The target was a HicA-family RNA-binding protein from Bifidobacterium, with a DsRBD-like fold. Its site ran from the end of a helix across a stretch of β-strands and into the loop that follows them, and the binder was a nanobody of 126 residues.

Target sequence: MDMRFKEIERRLMADGWQLAGQRGSHCQYVHPTKPGRVTVPKHNGDVNPVTVRSIWRQAGIDERRTK

Starting nanobody: EVQLLESGGGEVQPGGSLRLSCAASGFAISSAAMSWYRQAPGKQREWVSTIWKNGKTNYAESVKGRFTISRDNAKNTLYLQMSSLRAEDTAVYYCAAREISYDFDSDDYYDGEVYWGQGTLVTVKP

Predicted starting complex, target first:
């Protein structure tokens, strides 16, 4: 699935994740009740599909249920 | 001992308004991410809104524009102002608290235990 940074952030925020900070080209997200952090690369263009899948797994988001 | 006590639930007509309160004790709400969740009969608990330590707020798409989360740090109380209520808003509403800290300079990160209130019932009549 080809995903740009804005769409990844939108889906995270829709699930309750919020930007906590940015280290270089990587944005860190935290959740009010889910453990851990999710790291998203902020680059122009599409994010690598393998990386996108990893982001969803870290966030506990089922990519098959997204619209 | 950390305690969260929700109040303000009740029955309301469609299009009506309610304000929920969550009185916290045992910690300062200014030090935590404070959230509202809700659980309708037969459904999973769903995230509604969060107010973060820095005061930033987020909302689920289903409530955006109708609900407003806020807090009063001096009273140690979290609020949810609900307006334009609909039948699908009927649920038990829960307050949740969790300490989260992230120092982006040192990349130090901590997330604490989640504390939940007992819930307050909101019923929107048909």
């Amino acid at each position: 699935m080809d995903m740009r940074f804005k769409e990844i952030e939108r889906r995270l925020m829709a699930d309750g994740w919020q930007l906590a900070g940015q280290r270089g080209s990587h944005c860190q997200y935290v959740h009010p009740t889910k453990p851990g952090r999710v790291t998203v690369p902020k680059h122009n263009g599409d994010v690598n599909p393998v990386t996108v899948r990893s982001i969803w797994r870290q966030a506990g988001i089922d990519e098959r249920r997204t619209k | 001992e950390v305690q969260l006590l929700e109040s303000g639930g009740g029955e309301v007509q469609p299009g009506g308004s309610l304000r929920l309160s969550c009185a916290a004790s045992g910690f300062a709400i200014s030090s935590a991410a404070m959230s509202w969740y809700r659980q309708a009969p037969g459904k999973q608990r769903e995230w509604v809104s969060t107010i973060w330590k820095n005061g930033k707020t987020n909302y689920a798409e289903s409530v955006k524009g109708r609900f407003t989360i806020s807090r009063d740090n001096a009273k140690n109380t979290l609020y949810l102002q609900m307006s334009s209520l609909r039948a699908e808003d009927t649920a038990v509403y829960y307050c949740a608290a969790r300490e989260i800290s992230y120092d982006f300079d040192s990349d130090d990160y901590y997330d604490g235990e989640v504390y939940w209130g007992q819930g307050t019932l909101v019923t929107v009549k048909p």

Residues are numbered sequentially along each chain, not by an antibody scheme. All structures and effects on binding were computed with a model, and none was measured.

The target's loop from His31 to Arg37 lay at the heart of the starting complex. Binder Thr50 and Trp52 in CDR2 rested against its Pro32, while binder Tyr37, Arg98, Val114 and Trp116 gathered around its Thr33. The long CDR3 also reached across target Val30 to Arg23 and Arg37. This design was the first baseline, and each step was made on, and compared with, the best design up to that point.

The first step was Ser35→Ala + Val114→Leu, and the modelled interface deteriorated. Binder Ser35 in CDR1 had only grazed target Pro32, and Val114 in CDR3 had leaned on target Thr33. The substitutions removed a hydroxyl and added a little bulk beside the same loop. The variant could not be placed reliably, so no new contacts explained the loss, and the baseline was kept.

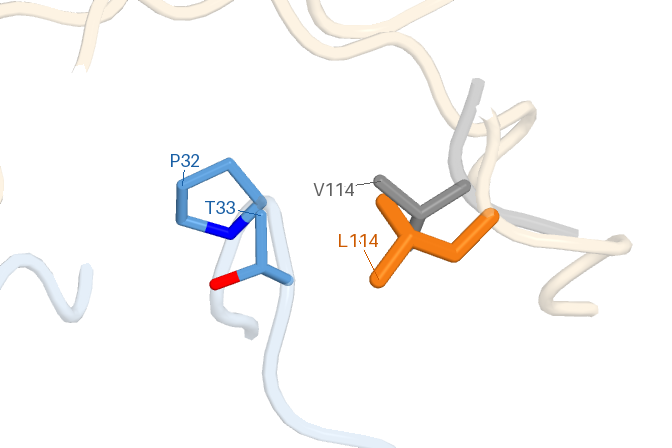
Binder Val114→Leu is shown with target Pro32 and Thr33, with the old side chain gray, the new one orange and target residues blue. The close-ups each come from a single predicted structure, whose polar contacts are dashed; some don't hold up in repeat predictions, and the text doesn't count them.

Tyr102→His + Phe104→Met, both in CDR3, was predicted to be severely damaging. The tyrosine had lain against target Gln28 and Arg37, and histidine offered a smaller, more polar ring for that surface. Binder Phe104 had hydrogen-bonded to target Arg23 through its backbone, which methionine could in principle also do. That cast some suspicion on the histidine, but there was no dependable pose to check, and both were dropped.

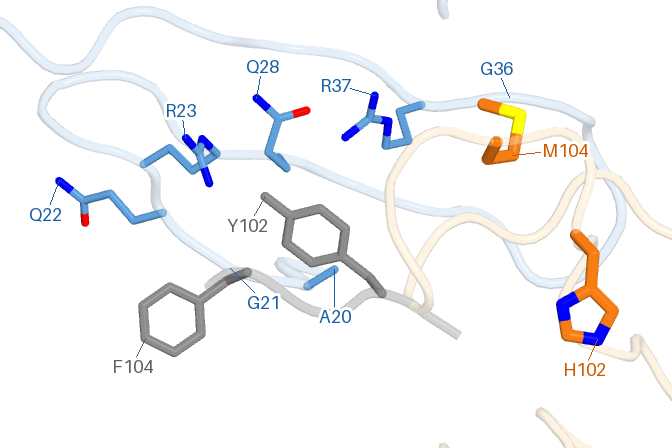
Binder Tyr102→His + Phe104→Met is overlaid on the earlier pose, near target Arg23, Gln28 and Arg37.

With Trp52→His + Asp107→Trp, the modelled interface deteriorated sharply. The binder's broad Trp52 ring had spanned target Gln18, Val30, His31 and Pro32, and Asp107 in CDR3 had formed a salt bridge with target Arg37. Histidine probably could not cover as much, and tryptophan brought bulk where there had been a complementary charge. Either could explain why the variant had no clear placement, and it was discarded.

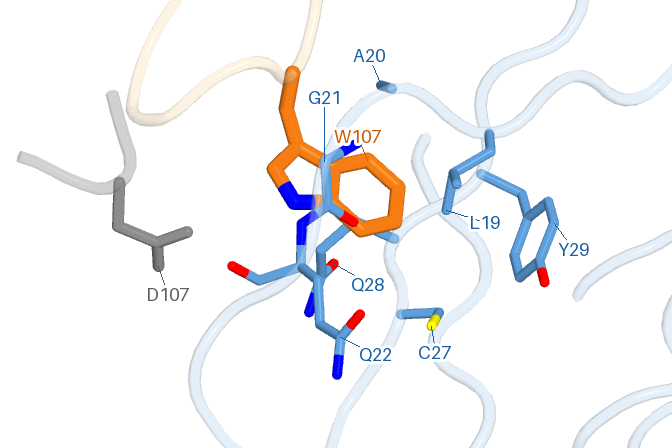
Binder Asp107→Trp is laid onto the earlier pose, with target Leu19 to Gln22 and Cys27 to Tyr29.

Next came Tyr109→Phe + Asp111→Gln in CDR3, which was predicted to be advantageous. Phe109 kept the ring's contacts with target Val30, Gly36 and Arg37, giving up the hydrogen bond to the Gly36 backbone. Gln111 retained the aspartate's bond to that same backbone, added one to the backbone of target Lys34 and settled against Pro35. Its longer, neutral side chain can donate hydrogen bonds, which may have suited the loop, although neither substitution was tested alone. Binder Arg98 lost its bond to the backbone of target His31. The pair became the new baseline.

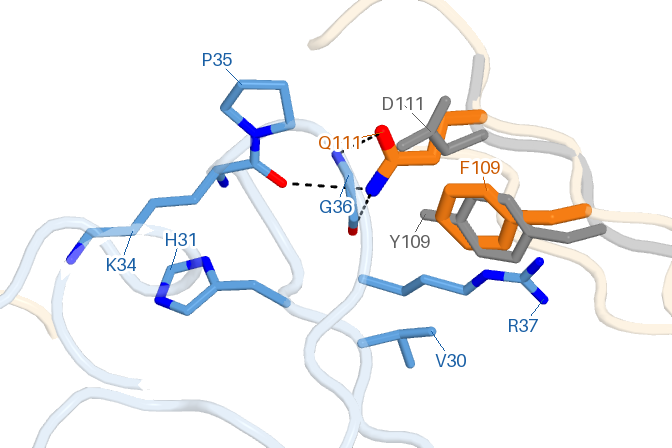
Binder Tyr109→Phe + Asp111→Gln is shown with target Val30, His31 and Lys34 to Arg37.

Tyr102→Phe + Val114→Pro made the modelled interface much worse. In the new baseline, binder Tyr102 lay over target Ala20, Gly21 and Gln28, and Val114 still met target Thr33. Phenylalanine removed only a hydroxyl, whereas proline removed a backbone NH and may have distorted the base of CDR3. No trustworthy pose emerged to separate these effects, and neither substitution was kept.

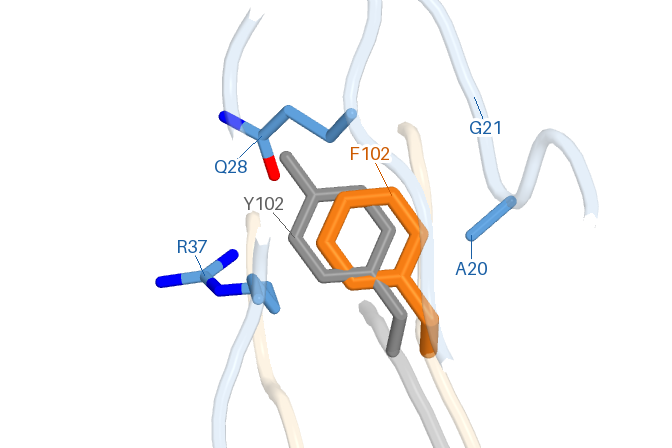
Binder Tyr102→Phe is shown with target Ala20, Gly21, Gln28 and Arg37.

With Asp105→Glu + Val114→Leu, the modelled interface improved. Binder Asp105 had by then been only brushing target Arg23, while Glu105 hydrogen-bonded to it through the binder's backbone. Leu114 took over valine's contact with target Thr33. Binder Arg98 lost its packing against that threonine and its bond to the backbone of target Lys34, and now bonded to the Thr33 backbone. A longer acid near an arginine and a fuller aliphatic contact were both plausible gains, and both substitutions entered the baseline. Leucine's acceptance here suggested that Ala35 had been the liability in the first step, though the backgrounds differed.

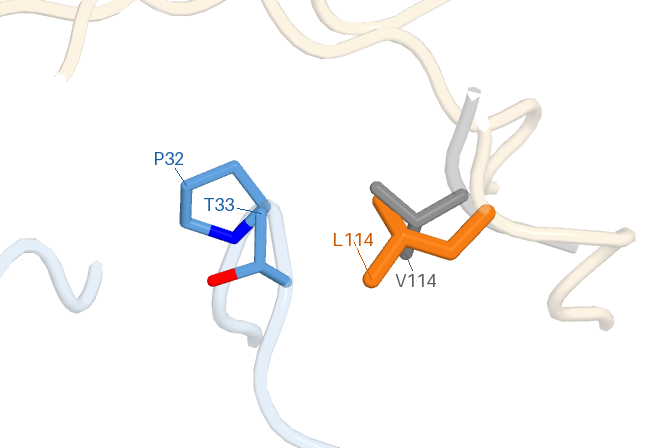
Binder Val114→Leu is shown beside target Pro32 and Thr33.

The following step, Thr50→Val + Tyr102→Ser, was predicted to be highly damaging. Thr50 had touched target Pro32 and Tyr102 had covered target Ala20, Gly21 and Gln28, but neither replacement held a lasting contact. The nanobody shifted, losing the hydrogen bond from its Asn58 to target Gln18, along with the Glu105 backbone bond and Asp107 packing at target Arg23. Serine was probably too small to replace a ring lying flat on the strands, though the loss of the threonine hydroxyl may also have mattered. The baseline stood.

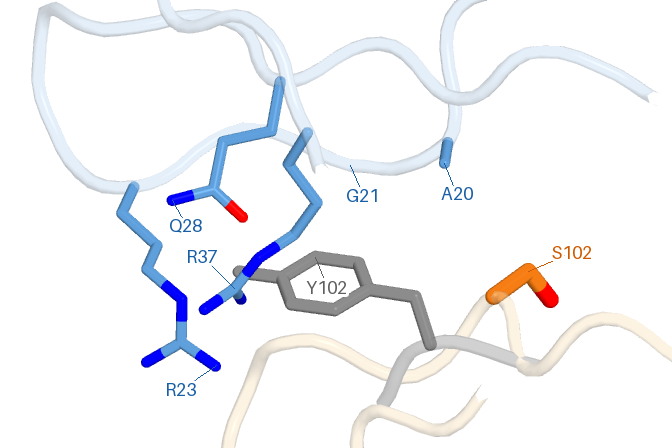
Binder Tyr102→Ser is shown with target Ala20, Gly21, Arg23, Gln28 and Arg37.

Ser35→Val + Arg98→Tyr caused a large deterioration in the modelled interface. Binder Arg98, at the start of CDR3, had been donating a hydrogen bond to the backbone of target Thr33, a geometry that a rigid tyrosine might not reproduce. Valine put a branched hydrophobic group where serine had skimmed target Pro32. The complex was too uncertain to show either new contact, and the pair was set aside.

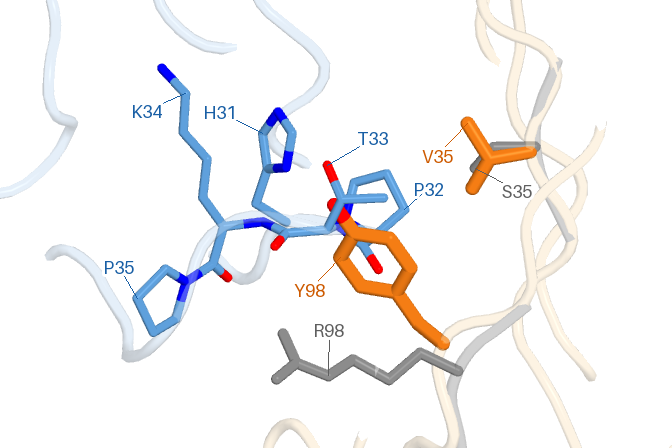
Binder Ser35→Val + Arg98→Tyr is superimposed on the earlier pose, with target His31 to Pro35.

For Ser35→Leu + Asp107→Asn, the prediction was severe damage. Binder Asp107 had rested against target Arg23 while pairing with Arg37, and asparagine kept its shape but removed the charge between these arginines. Leucine, meanwhile, may have crowded the approach to target Pro32. No reliable pose was found, and the baseline was unchanged.

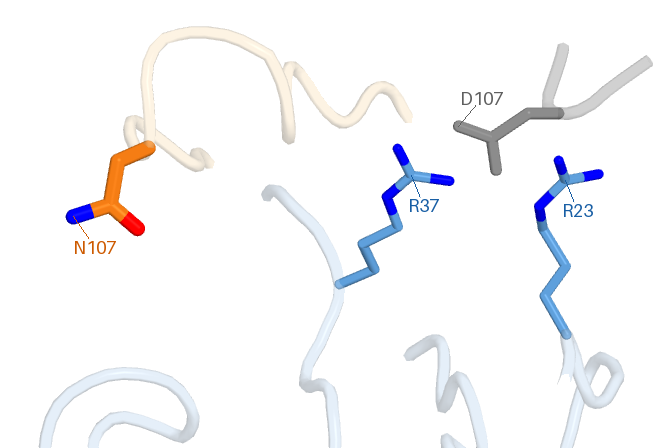
Binder Asp107→Asn is overlaid on the earlier pose, with target Arg23 and Arg37.

After Phe104→Pro + Gln111→Leu, the modelled interface deteriorated greatly. Leucine could not supply the glutamine's hydrogen bonds to the backbone of target Lys34 and Gly36, even if it could still reach Pro35. Proline constrained the binder backbone where it had bonded to target Arg23. With no credible placement, this step alone could not assign the loss, and the variant was dropped.

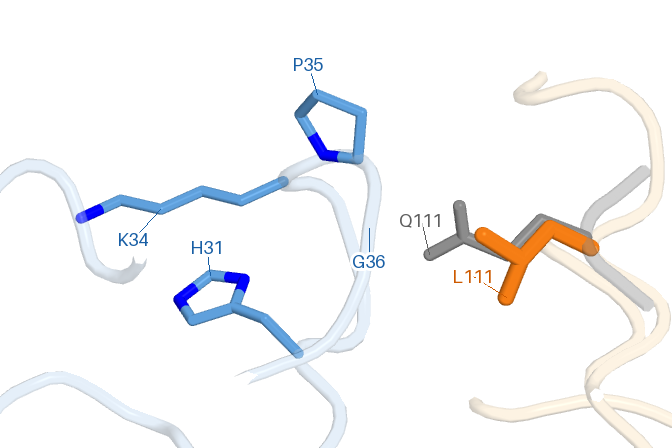
Binder Gln111→Leu is shown with target His31, Lys34, Pro35 and Gly36.

Asp107→Ser + Leu114→Pro was predicted to be very damaging. Serine lacked the charge and reach that binder Asp107 had offered target Arg23 and Arg37, and proline replaced the leucine that had met target Thr33. Loss of the salt bridge and strain at the base of CDR3 were both reasonable explanations, but the pose was unresolved. Neither was carried forward.

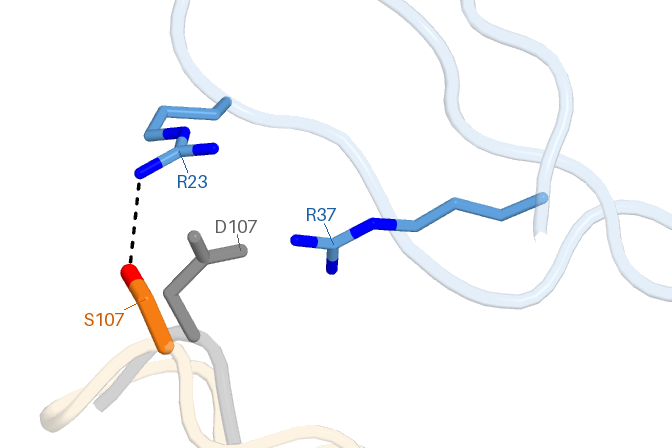
Binder Asp107→Ser is shown beside target Arg23 and Arg37.

Ser106→Arg + Leu114→Gly left the modelled interface far poorer. Binder Ser106 had made only glancing contact with target Arg23, so an arginine there risked charge repulsion. Glycine removed the side chain against target Thr33 and may have loosened CDR3. The nanobody had no convincing position on the target, and the baseline stayed.

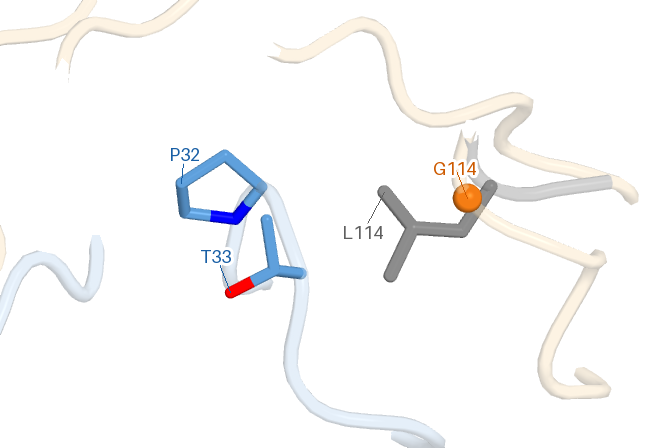
Binder Leu114→Gly is laid onto the earlier pose, near target Pro32 and Thr33.

Then came Ser35→Phe + Thr50→Val, and the modelled interface deteriorated steeply. Both binder positions had faced target Pro32, the threonine closely and the serine marginally. A phenyl ring may have been too large for that space, and valine kept threonine's shape without its polarity. No firm pose was available to confirm either idea, and the pair was rejected.

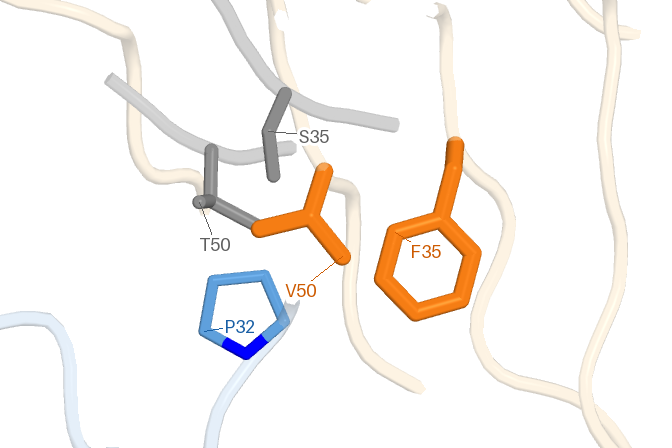
Binder Ser35→Phe + Thr50→Val is shown with target Pro32.

Tyr102→Arg + Phe104→Ser was predicted to do heavy damage. The ring over target Ala20, Gly21 and Gln28 gave way to a flexible cation, presumably a poor match for a surface already carrying arginines. Serine could in principle keep the backbone bond to target Arg23, but may have made CDR3 more mobile. The new contacts could not be determined, and the baseline held.

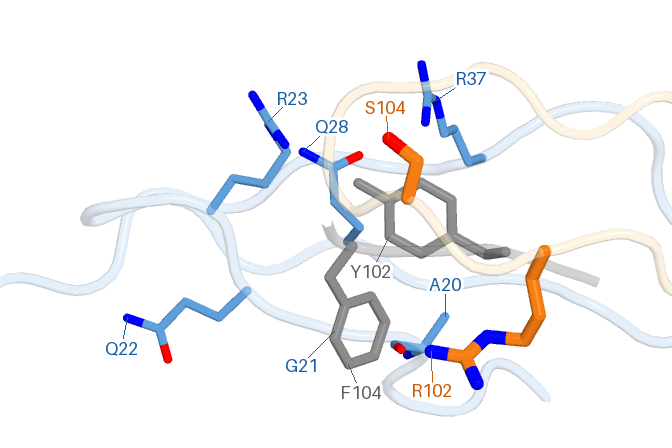
Binder Tyr102→Arg + Phe104→Ser is superimposed on the earlier pose, with target Ala20 to Arg23, Gln28 and Arg37.

With Ser35→Leu + Gln111→Asp, the modelled interface became much worse. Restoring the original aspartate removed the amide that had bonded to the backbone of target Lys34 and Gly36, while leucine again added bulk near target Pro32. Aspartate had been compatible with a defined pose in the starting design, so the lack of one here pointed tentatively to the leucine. Neither was retained.

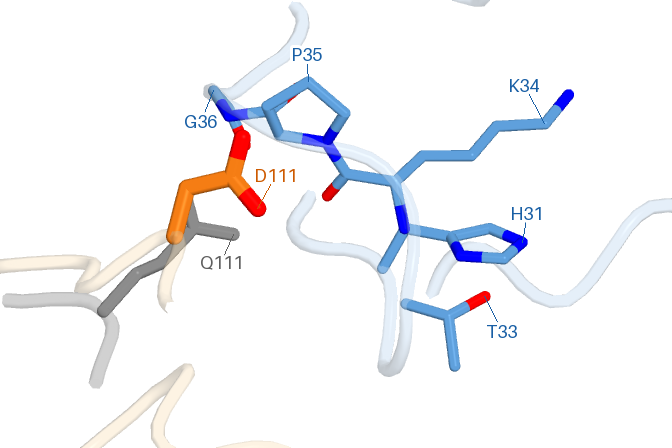
Binder Gln111→Asp is overlaid on the earlier pose, with target His31 and Thr33 to Gly36.

Thr57→Ile + Phe104→Pro was predicted to be advantageous. Binder position 57, in CDR2, had no persistent target contact before or after. Pro104 preserved the backbone hydrogen bond to target Arg23, and framework Trp47 lost a contact with target Ala14, so the contacts did not explain the gain. Proline may have steadied CDR3, or isoleucine may have acted indirectly. The pair became the baseline, and the result made Leu111 the likelier cause of the earlier loss with Pro104.

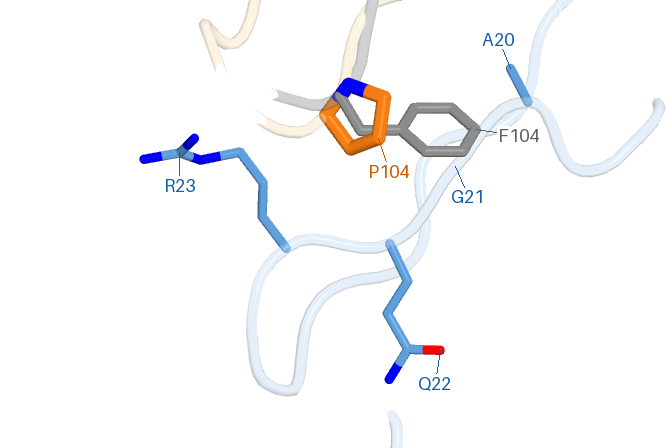
Binder Phe104→Pro is shown with target Ala20, Gly21, Gln22 and Arg23.

Under Trp52→Ile + Leu114→His, the modelled interface deteriorated severely. Isoleucine was hydrophobic but lacked the flat face that tryptophan had presented to target Gln18, Val30, His31 and Pro32. Histidine put a polar ring where leucine had met target Thr33. Either may have spoiled the fit, but the variant could not be positioned with any certainty and was not kept.

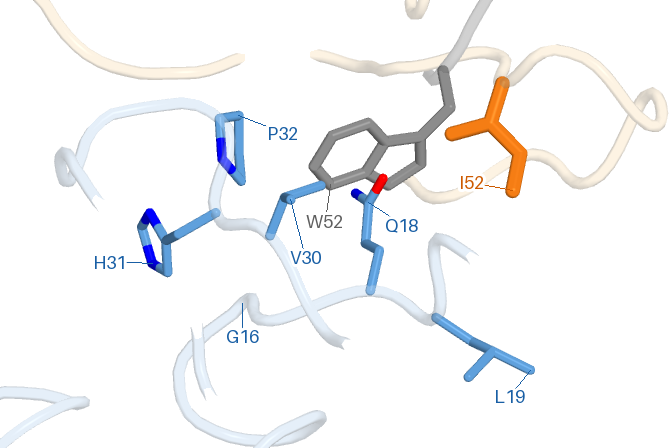
Binder Trp52→Ile is shown with target Gly16, Gln18, Leu19 and Val30 to Pro32.

The best design overall carried Thr57→Ile + Phe104→Pro + Asp105→Glu + Tyr109→Phe + Asp111→Gln + Val114→Leu. Its modelled interface was greatly improved over the start, although it was predicted with only moderate confidence.

Final nanobody: EVQLLESGGGEVQPGGSLRLSCAASGFAISSAAMSWYRQAPGKQREWVSTIWKNGKINYAESVKGRFTISRDNAKNTLYLQMSSLRAEDTAVYYCAAREISYDPESDDFYQGELYWGQGTLVTVKP

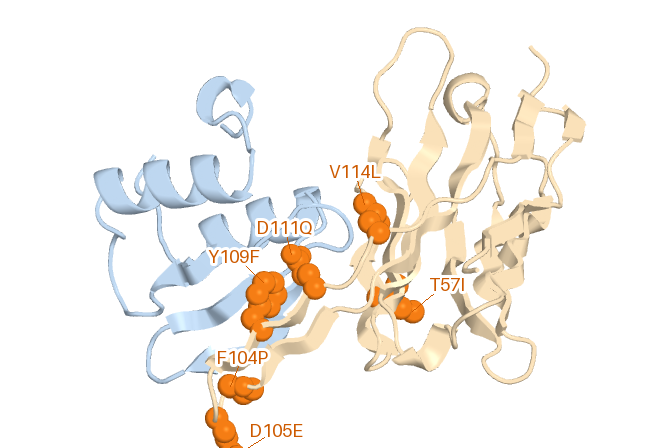
The whole final complex is shown with the target pale blue, the binder pale orange and the side chains that differ from the start as orange spheres.

The predictions favored a binder that enclosed the target's Pro32 and Thr33 and offered hydrogen bonds to the backbone of that loop. On the binder, this meant a broad aromatic at 52, threonine at 50, and an aliphatic side chain such as leucine at 114 alongside framework Tyr37 and Trp116, with long hydrogen-bond donors at 98 and 111. Over the target's strands, they favored binder Tyr102 against Ala20, Gly21 and Gln28, and the hydrophobic binder residues Ile100 and Phe109 against Val30. Target Arg23 and Arg37 were best met by an acid at binder position 107 and by backbone bonds from 104 and 105, where proline and glutamate were accommodated.

Because every substitution came with a partner, the cautions are inferences. The predictions disfavored designs that replaced the binder's small Ser35, especially with something bulky, shrank Trp52, exchanged Thr50, Arg98 or Tyr102, or removed the charge at 107. They also argued against leucine at 111, against proline, glycine or histidine at 114, and against new positive charge facing the target's arginines.